# Fitting a helical minibinder to a β-sheet of a Methylocystis protein

The site on this target, a DUF4258 domain-containing protein from Methylocystis, poses a problem of mixed chemistry. Its strands and neighboring loops present aromatic and aliphatic side chains alongside arginines and lysines, so a binder must cover greasy surface without stranding the charges beside it.

Target sequence: MSAAPEPQFATETVWIREYAATYLPRETGFTYTPEMLRRENVSVVDLRNVFRLGTVTYANKLDGPGALWIIEGSDGDGGSICAQLWVISETLEVTVRRVKRVKTLEEPGNAA

Starting binder, 71 residues: MTVEEFFEKRFEEAAKEKSYLAIADVMWDYADEVQDFSKEEKERGKELLEEKLSSYSPEKRDFFIRGALLQ

Modelled complex:
């Protein structure tokens, strides 16, 4: 029962959580498009919470200095927020490229 | 926007860019809109996606798909 696989992208999850704890309280530099947040009814506070407490579920660094990460976290109200990030770890830059709210349950019967 | 328009116009335009992020944007928009498509349209979209991504490495295909939450 204790032989569950290690979580994927644990290094990235630790990285974004430390980034949030270290840089966001004072001199946050993460970039976002206000309209995109508005369309999804997501606030900067929501994003800070997702960075501090969420989990990176996908990361891919193709070519170049940055990588695309997907992070998921609670919205604090029973739902989840997923964000697509562009992360340049060399310069400690985080851009929130896209966000969406994700319901806790998918519709039964249509998931197939 | 139609499933063919996403792949025959927007994907093709994005594929000409230097950055794979342009394709990622198209894929995210598609994934957001596909939630309202019929099952037949979703299946057609998967076929078109496979065709358009067939020339990319598995790592790039994964980048475009999972980066848009399509799984």

None of these binders has been made or assayed, and all structures and binding effects are computed predictions.

At the start, the binder's helix 2 sets Leu21 against target Trp86 and Arg97, and lays Trp28 across target Gln84, Arg98, Val99 and Lys100. Its Asp25 and Asp29 form salt bridges with target Arg97 and Arg98, respectively. Helix 4 brings binder Phe63 and Arg66 to the region around target Tyr58. Each variant mutates the best design so far and is compared with it.

## Helix 4 and the surface around target Tyr58

Together, F11M, Y20D and R66Y leave the design a stronger predicted binder. In helix 4, Arg66 hydrogen-bonded to the backbone of target Thr57 and lay against Tyr58. Tyr66 still engages both and also reaches target Ile70, a plausible fit for an aromatic ring. In helix 2, Asp20 gives up Tyr20's contact with target Leu62 and sits near the like charge of target Asp63. Position 11 makes no lasting contact. The whole pose shifts, so credit is hard to assign, and all three mutations are carried forward.

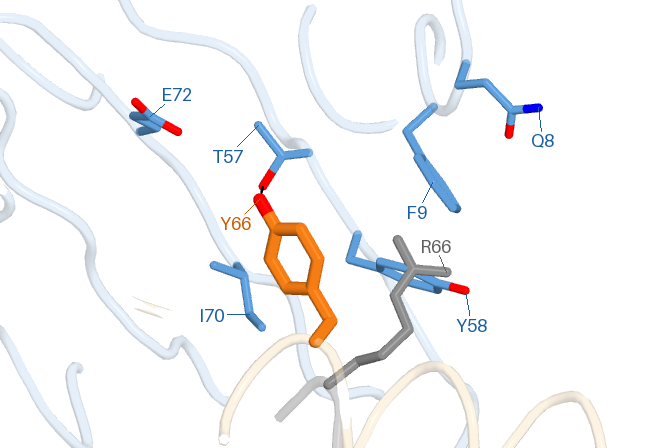
R66Y beside target Thr57, Tyr58 and Ile70, with the old side chain gray, the new one orange and target residues blue. Here and below, any dashes link polar atoms that lie close in one sampled model; the text follows the consensus of the predictions, so the two can differ.

Judged against the new best design, the F63Y and L70H variant's predicted hold is far looser. Phe63 nestled among target Tyr58, Ala59, Asn60, Leu68 and Ile70, while Leu70, in the binder's tail, met target Cys82 and Lys100. Both replacements add polarity at nonpolar contacts, but the variant has no reliable placement from which to read the cause.

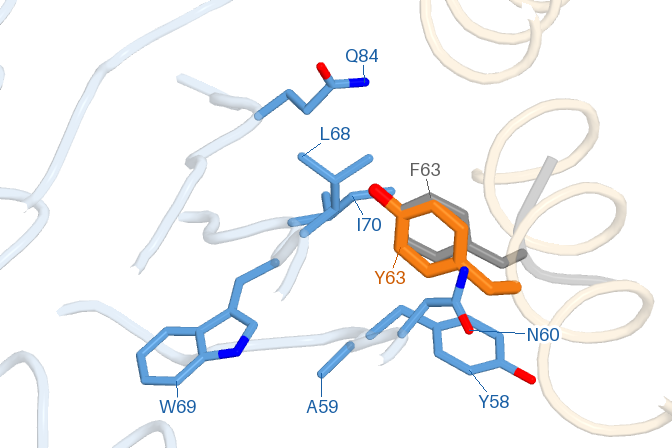
F63Y among target Tyr58, Ala59, Asn60, Leu68 and Ile70.

The combination of A24Y, D29E and Y66V is predicted to be strongly unfavorable for binding. It enlarges Ala24, which grazed target Leu68 and Gln84, lengthens the acid paired with target Arg98, and removes the ring at 66. Crowding or lost contact could be responsible, but the binder's position is too uncertain to tell.

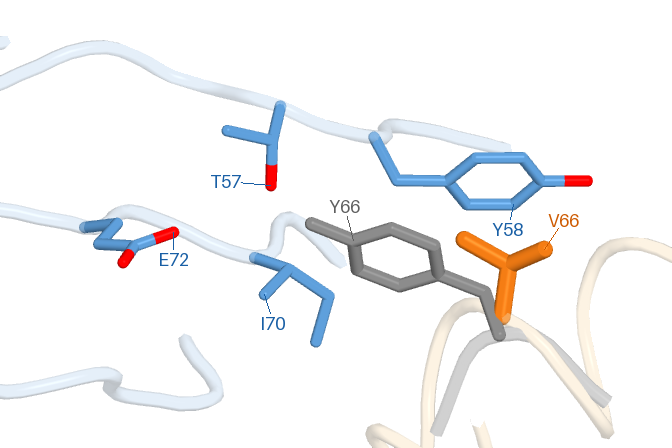
Y66V near target Thr57, Tyr58 and Ile70.

In silico, the E12D, E59D and G67I variant's affinity improves over the best design so far. Glu59 only brushed target Asn60, whereas Asp59 forms a backbone hydrogen bond with it. Gly67 had no lasting contact, and Ile67 now rests on target Ile70, probably burying more nonpolar surface. Position 12 stays clear of the target, and binder Lys60 gains a salt bridge to target Asp63. All three mutations are kept.

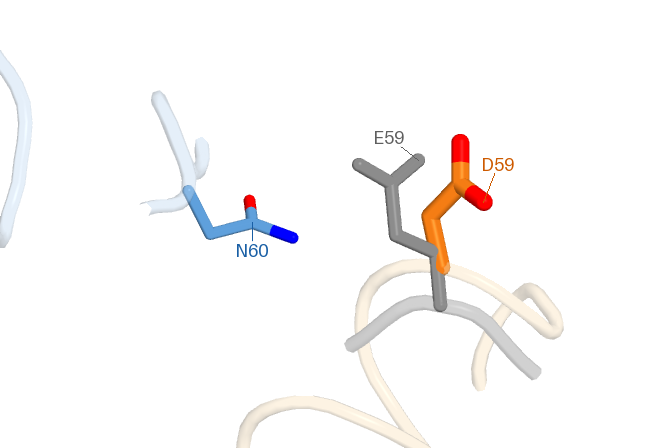
E59D beside target Asn60.

D25Y, D59Y and F64M leave the design a much weaker predicted binder. Asp25 had bridged target Arg97 and Arg98, Asp59 had bonded to target Asn60, and Phe64 had touched target Leu62. Tyrosine cannot supply the charge at 25, a likely cost, though no dependable pose emerges to confirm it.

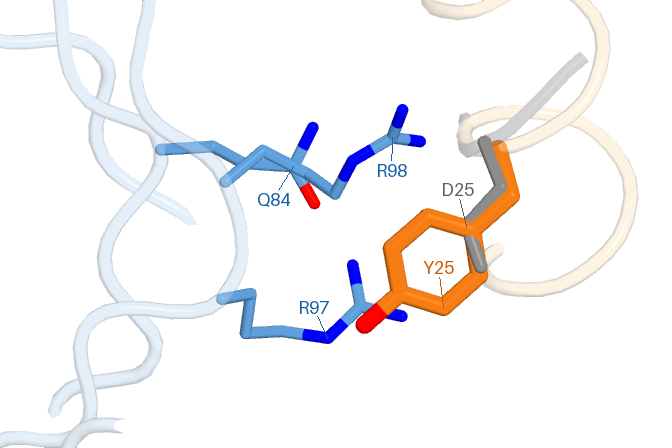
D25Y near target Gln84, Arg97 and Arg98, with the variant laid onto the earlier design's pose.

With V26A, F37Y and Y66F, the modelled hold is neither firmer nor looser. Positions 26 and 37 stay off the interface. Phe66 loses the hydrogen bond to target Thr57 but lies against Thr57, Tyr58 and Ile70, suggesting that the ring matters more than its hydroxyl. These mutations are not kept.

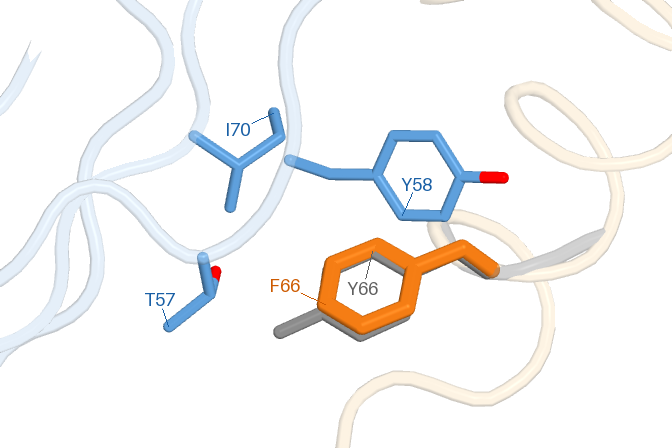
Y66F against target Thr57, Tyr58 and Ile70.

## Helix 2 and the patch beside target Trp86

The pair A15L and L21F is favorable for predicted binding. Leu21 reached target Leu68, Trp86 and Arg97, and Phe21 spans these and Leu62 as well. A broad ring suits this patch of leucines, indole and arginine, and is the likelier cause because position 15 makes no lasting contact. Binder Lys60 also trades its salt bridge for hydrogen bonds to target Asn60 and the Lys61 backbone. Both mutations join the best design so far.

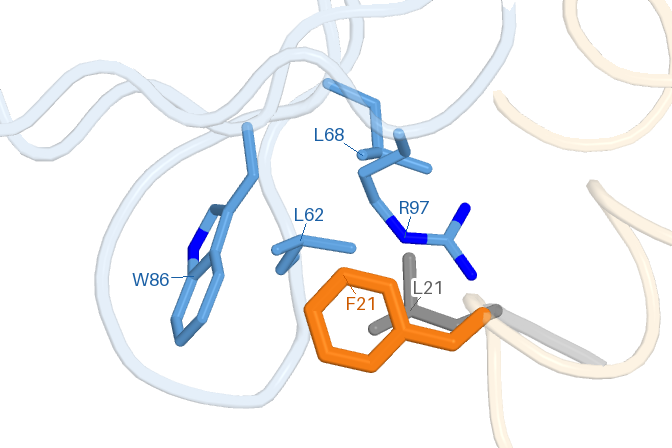
L21F among target Leu62, Leu68, Trp86 and Arg97.

With A24E and D29E, computed affinity declines sharply. Glu24 gains a hydrogen bond to target Gln84 but puts a charge where alanine sat close to target Leu68. Glu29 loses the salt bridge to target Arg98, and binder Trp28 slips off target Val99. Reach appears to matter at 29, since keeping the charge does not keep the bridge.

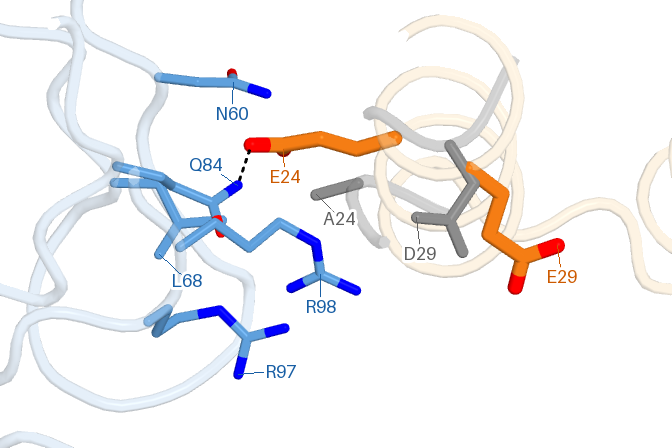
A24E and D29E near target Leu68, Gln84, Arg97 and Arg98.

F21T, Q35N and Y66S make for a weaker predicted binder. Thr21 loses target Leu62 and Trp86, and Ser66 retains only target Tyr58. Asn35, in helix 2, drops a faint contact with target Lys103. Replacing both rings with small polar groups probably leaves too much greasy surface uncovered.

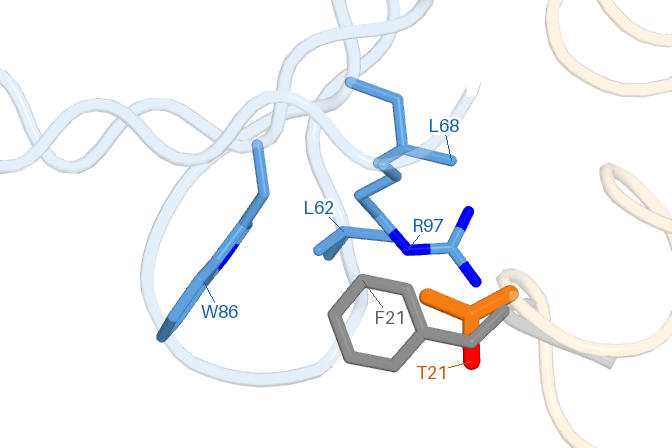
F21T beside target Leu62, Leu68, Trp86 and Arg97.

Against the best design so far, the F21Q, D25E and Y66F variant's predicted hold is looser. Gln21 hydrogen-bonds to target Arg97 and touches both leucines, but misses Trp86. Glu25 preserves the salt bridges to target Arg97 and Arg98, and Phe66 sits as it did when tolerated earlier. That points to the lost ring at 21, although no variant isolates it.

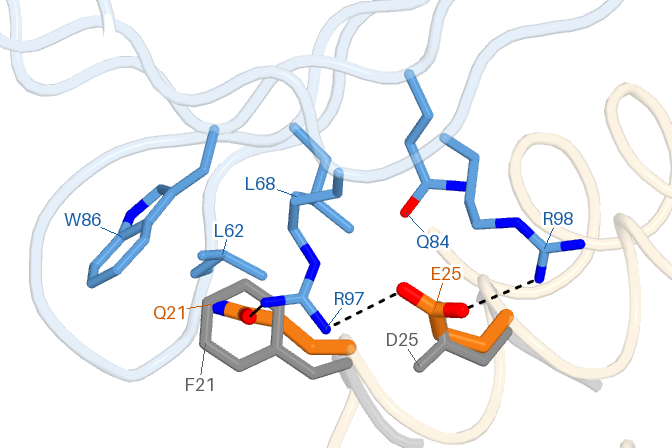
F21Q and D25E near target Leu62, Leu68, Trp86, Arg97 and Arg98.

## The charged rim and the core contacts it borders

Combining D29A, Q35E and F63M is highly unfavorable for modelled binding. Ala29 cannot pair with target Arg98, and Met63 keeps target Tyr58, Asn60 and Leu68 but loses Ala59 and Ile70. Glu35 turns a faint contact with target Lys103 into a salt bridge, which apparently cannot repay these more central losses.

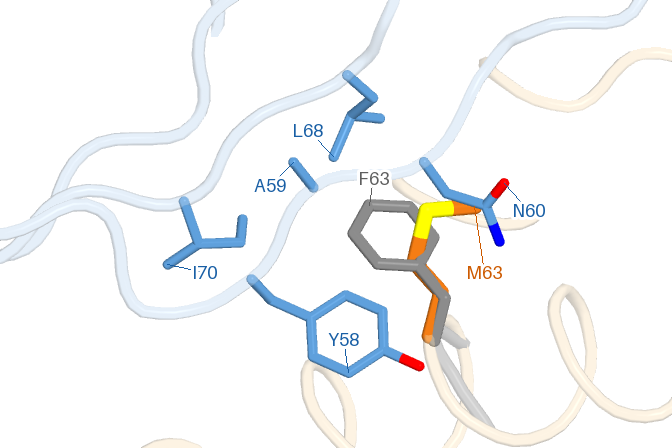
F63M among target Tyr58, Ala59, Asn60, Leu68 and Ile70.

In silico, the D20K, A31R and K60R variant's affinity falls far below that of the best design so far. Lys20 replaces a like-charge approach to target Asp63 with a salt bridge, and Arg60 pairs with Asp63 too. However, Arg31 brings positive charge against target Lys100, which Ala31 only skimmed. The binder's tail, Leu70 and Gln71, loses its backbone hydrogen bonds to target Lys100 and Lys103. Repulsion there may outweigh the new pairs.

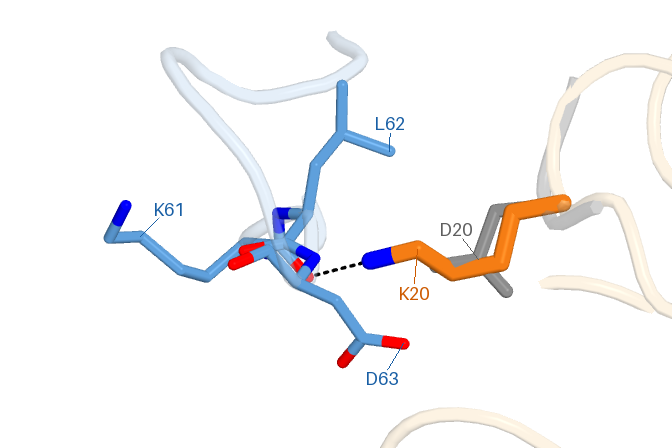
D20K beside target Lys61, Leu62 and Asp63.

D62N, F63Y and L70F leave the design a far weaker predicted binder. Asn62, like the aspartate before it, just grazes target Tyr58. Tyr63 keeps the phenylalanine's neighbors and hydrogen-bonds to the backbone of target Leu68. Phe70 rests on target Cys82, Lys100 and Val102. Binder Lys60 and Gln71 lose hydrogen bonds, but the contacts do not explain so large a drop.

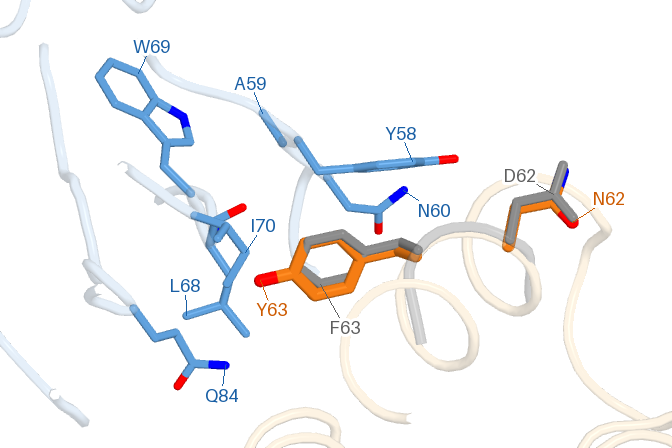
F63Y and D62N near target Tyr58, Asn60, Leu68 and Ile70.

With D25Q and I67F, the computed hold is much looser. Gln25 removes the charge that paired with target Arg97 and Arg98, and Phe67 adds bulk where isoleucine met target Ile70. Either could be costly, and the variant's placement is too doubtful to separate them.

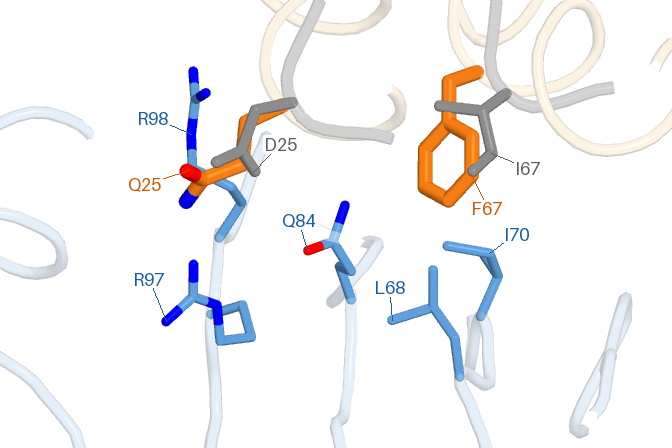
I67F and D25Q near target Leu68, Ile70, Arg97 and Arg98.

The set T2G, M11F and F21N is unfavorable for predicted binding. Positions 2 and 11 make no lasting contact. Asn21 merely skims target Leu62, Asp63, Leu68 and Arg97, and never reaches Trp86. The small amide seems a poor substitute for the ring, even though binder Lys60, Phe63 and Phe64 gain contact with target Leu62.

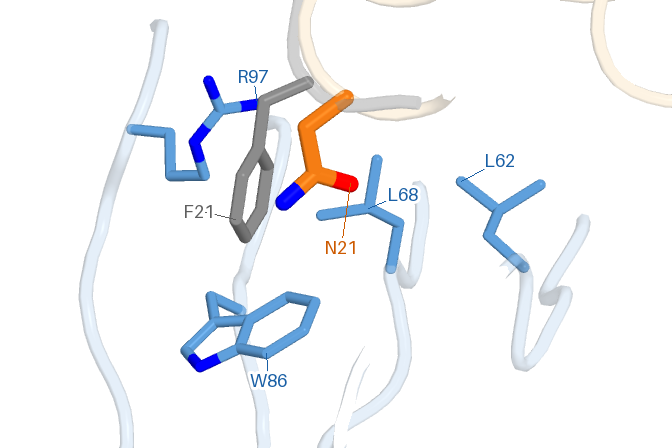
F21N beside target Leu62, Leu68, Trp86 and Arg97.

The D29W, A31D and D59V variant's modelled affinity declines relative to the best design so far. Asp31 gains a salt bridge to target Lys100, but Trp29 forfeits the one to target Arg98 and finds no replacement. Val59 brushes target Asn60 much as Asp59 did. The tail again loses its backbone hydrogen bonds, so the new bridge may simply be outweighed.

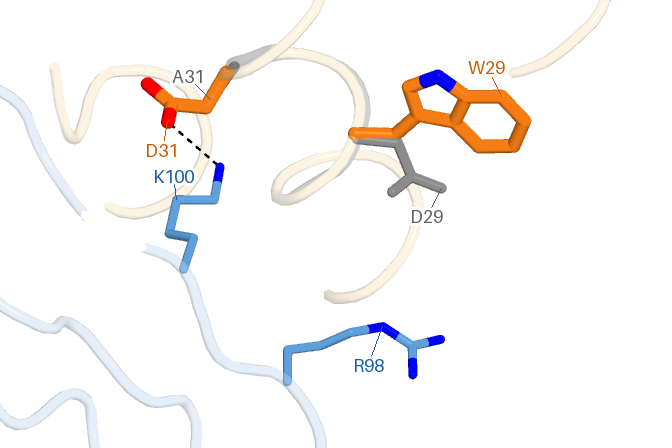
A31D and D29W near target Arg98 and Lys100.

F21A, D62E and Y66G leave the design a much weaker predicted binder. Ala21 loses target Trp86 and hardly reaches the rest of that patch, while Gly66 keeps only a trace of contact with target Tyr58. Glu62 stays marginal, and binder Phe63 loses target Ile70. Stripping both rings is the likely cause, and glycine may also loosen helix 4.

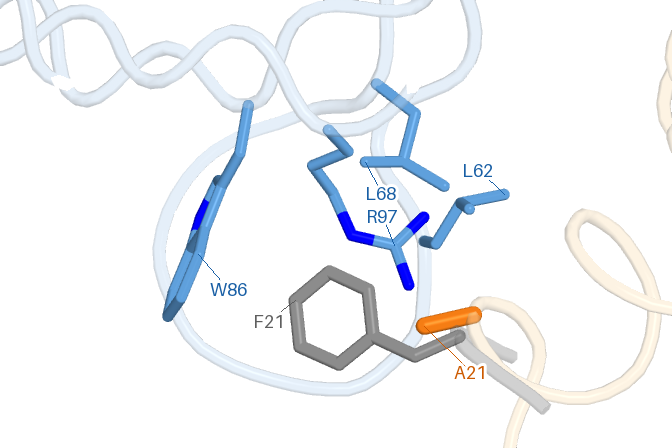
F21A beside target Leu62, Leu68, Trp86 and Arg97.

## The assembled interface

The best design overall carries F11M, E12D, A15L, Y20D, L21F, E59D, R66Y and G67I. It is predicted to bind far better than the start, with a confidently modelled interface.

Final sequence: MTVEEFFEKRMDEALKEKSDFAIADVMWDYADEVQDFSKEEKERGKELLEEKLSSYSPDKRDFFIYIALLQ

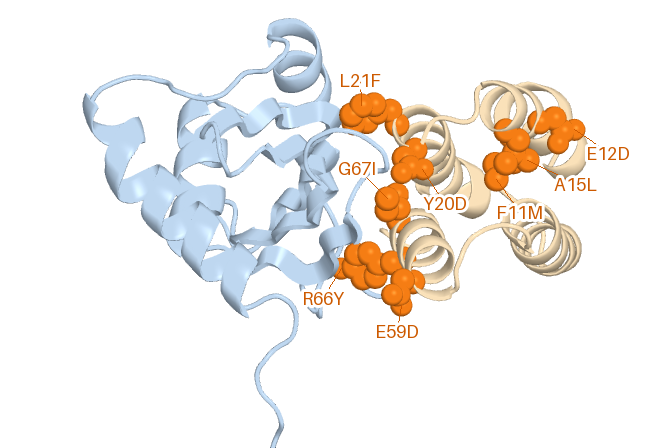
The whole final complex, with the target pale blue, the binder pale orange and side chains that differ from the start as orange spheres.

The predictions favor aromatic cover for the target's greasy patches. That means phenylalanine at binder position 21 over target Leu62, Leu68, Trp86 and Arg97, phenylalanine at 63 between target Tyr58 and Leu68, and tyrosine or phenylalanine at 66 over target Tyr58 and Ile70. Binder Ile67 and Leu70 add aliphatic contact, and Trp28, never mutated, lies across the strands bearing target Gln84 and Val99.

Along the basic rim, the predictions favor an acid at binder position 25 for target Arg97 and Arg98, and aspartate specifically at 29 for Arg98. Binder Asp32 pairs with target Lys100, and the tail's backbone bonds to target Lys100 and Lys103.

Because mutations came in groups, the cautions are inferences. The predictions disfavor small or polar residues at binder positions 21 and 66, tyrosine or methionine at 63, larger side chains at 24, loss of either acid at 25 or 29, and positive charge facing target Lys100. In these models, extra salt bridges at the edge do not make up for disturbing the established contacts.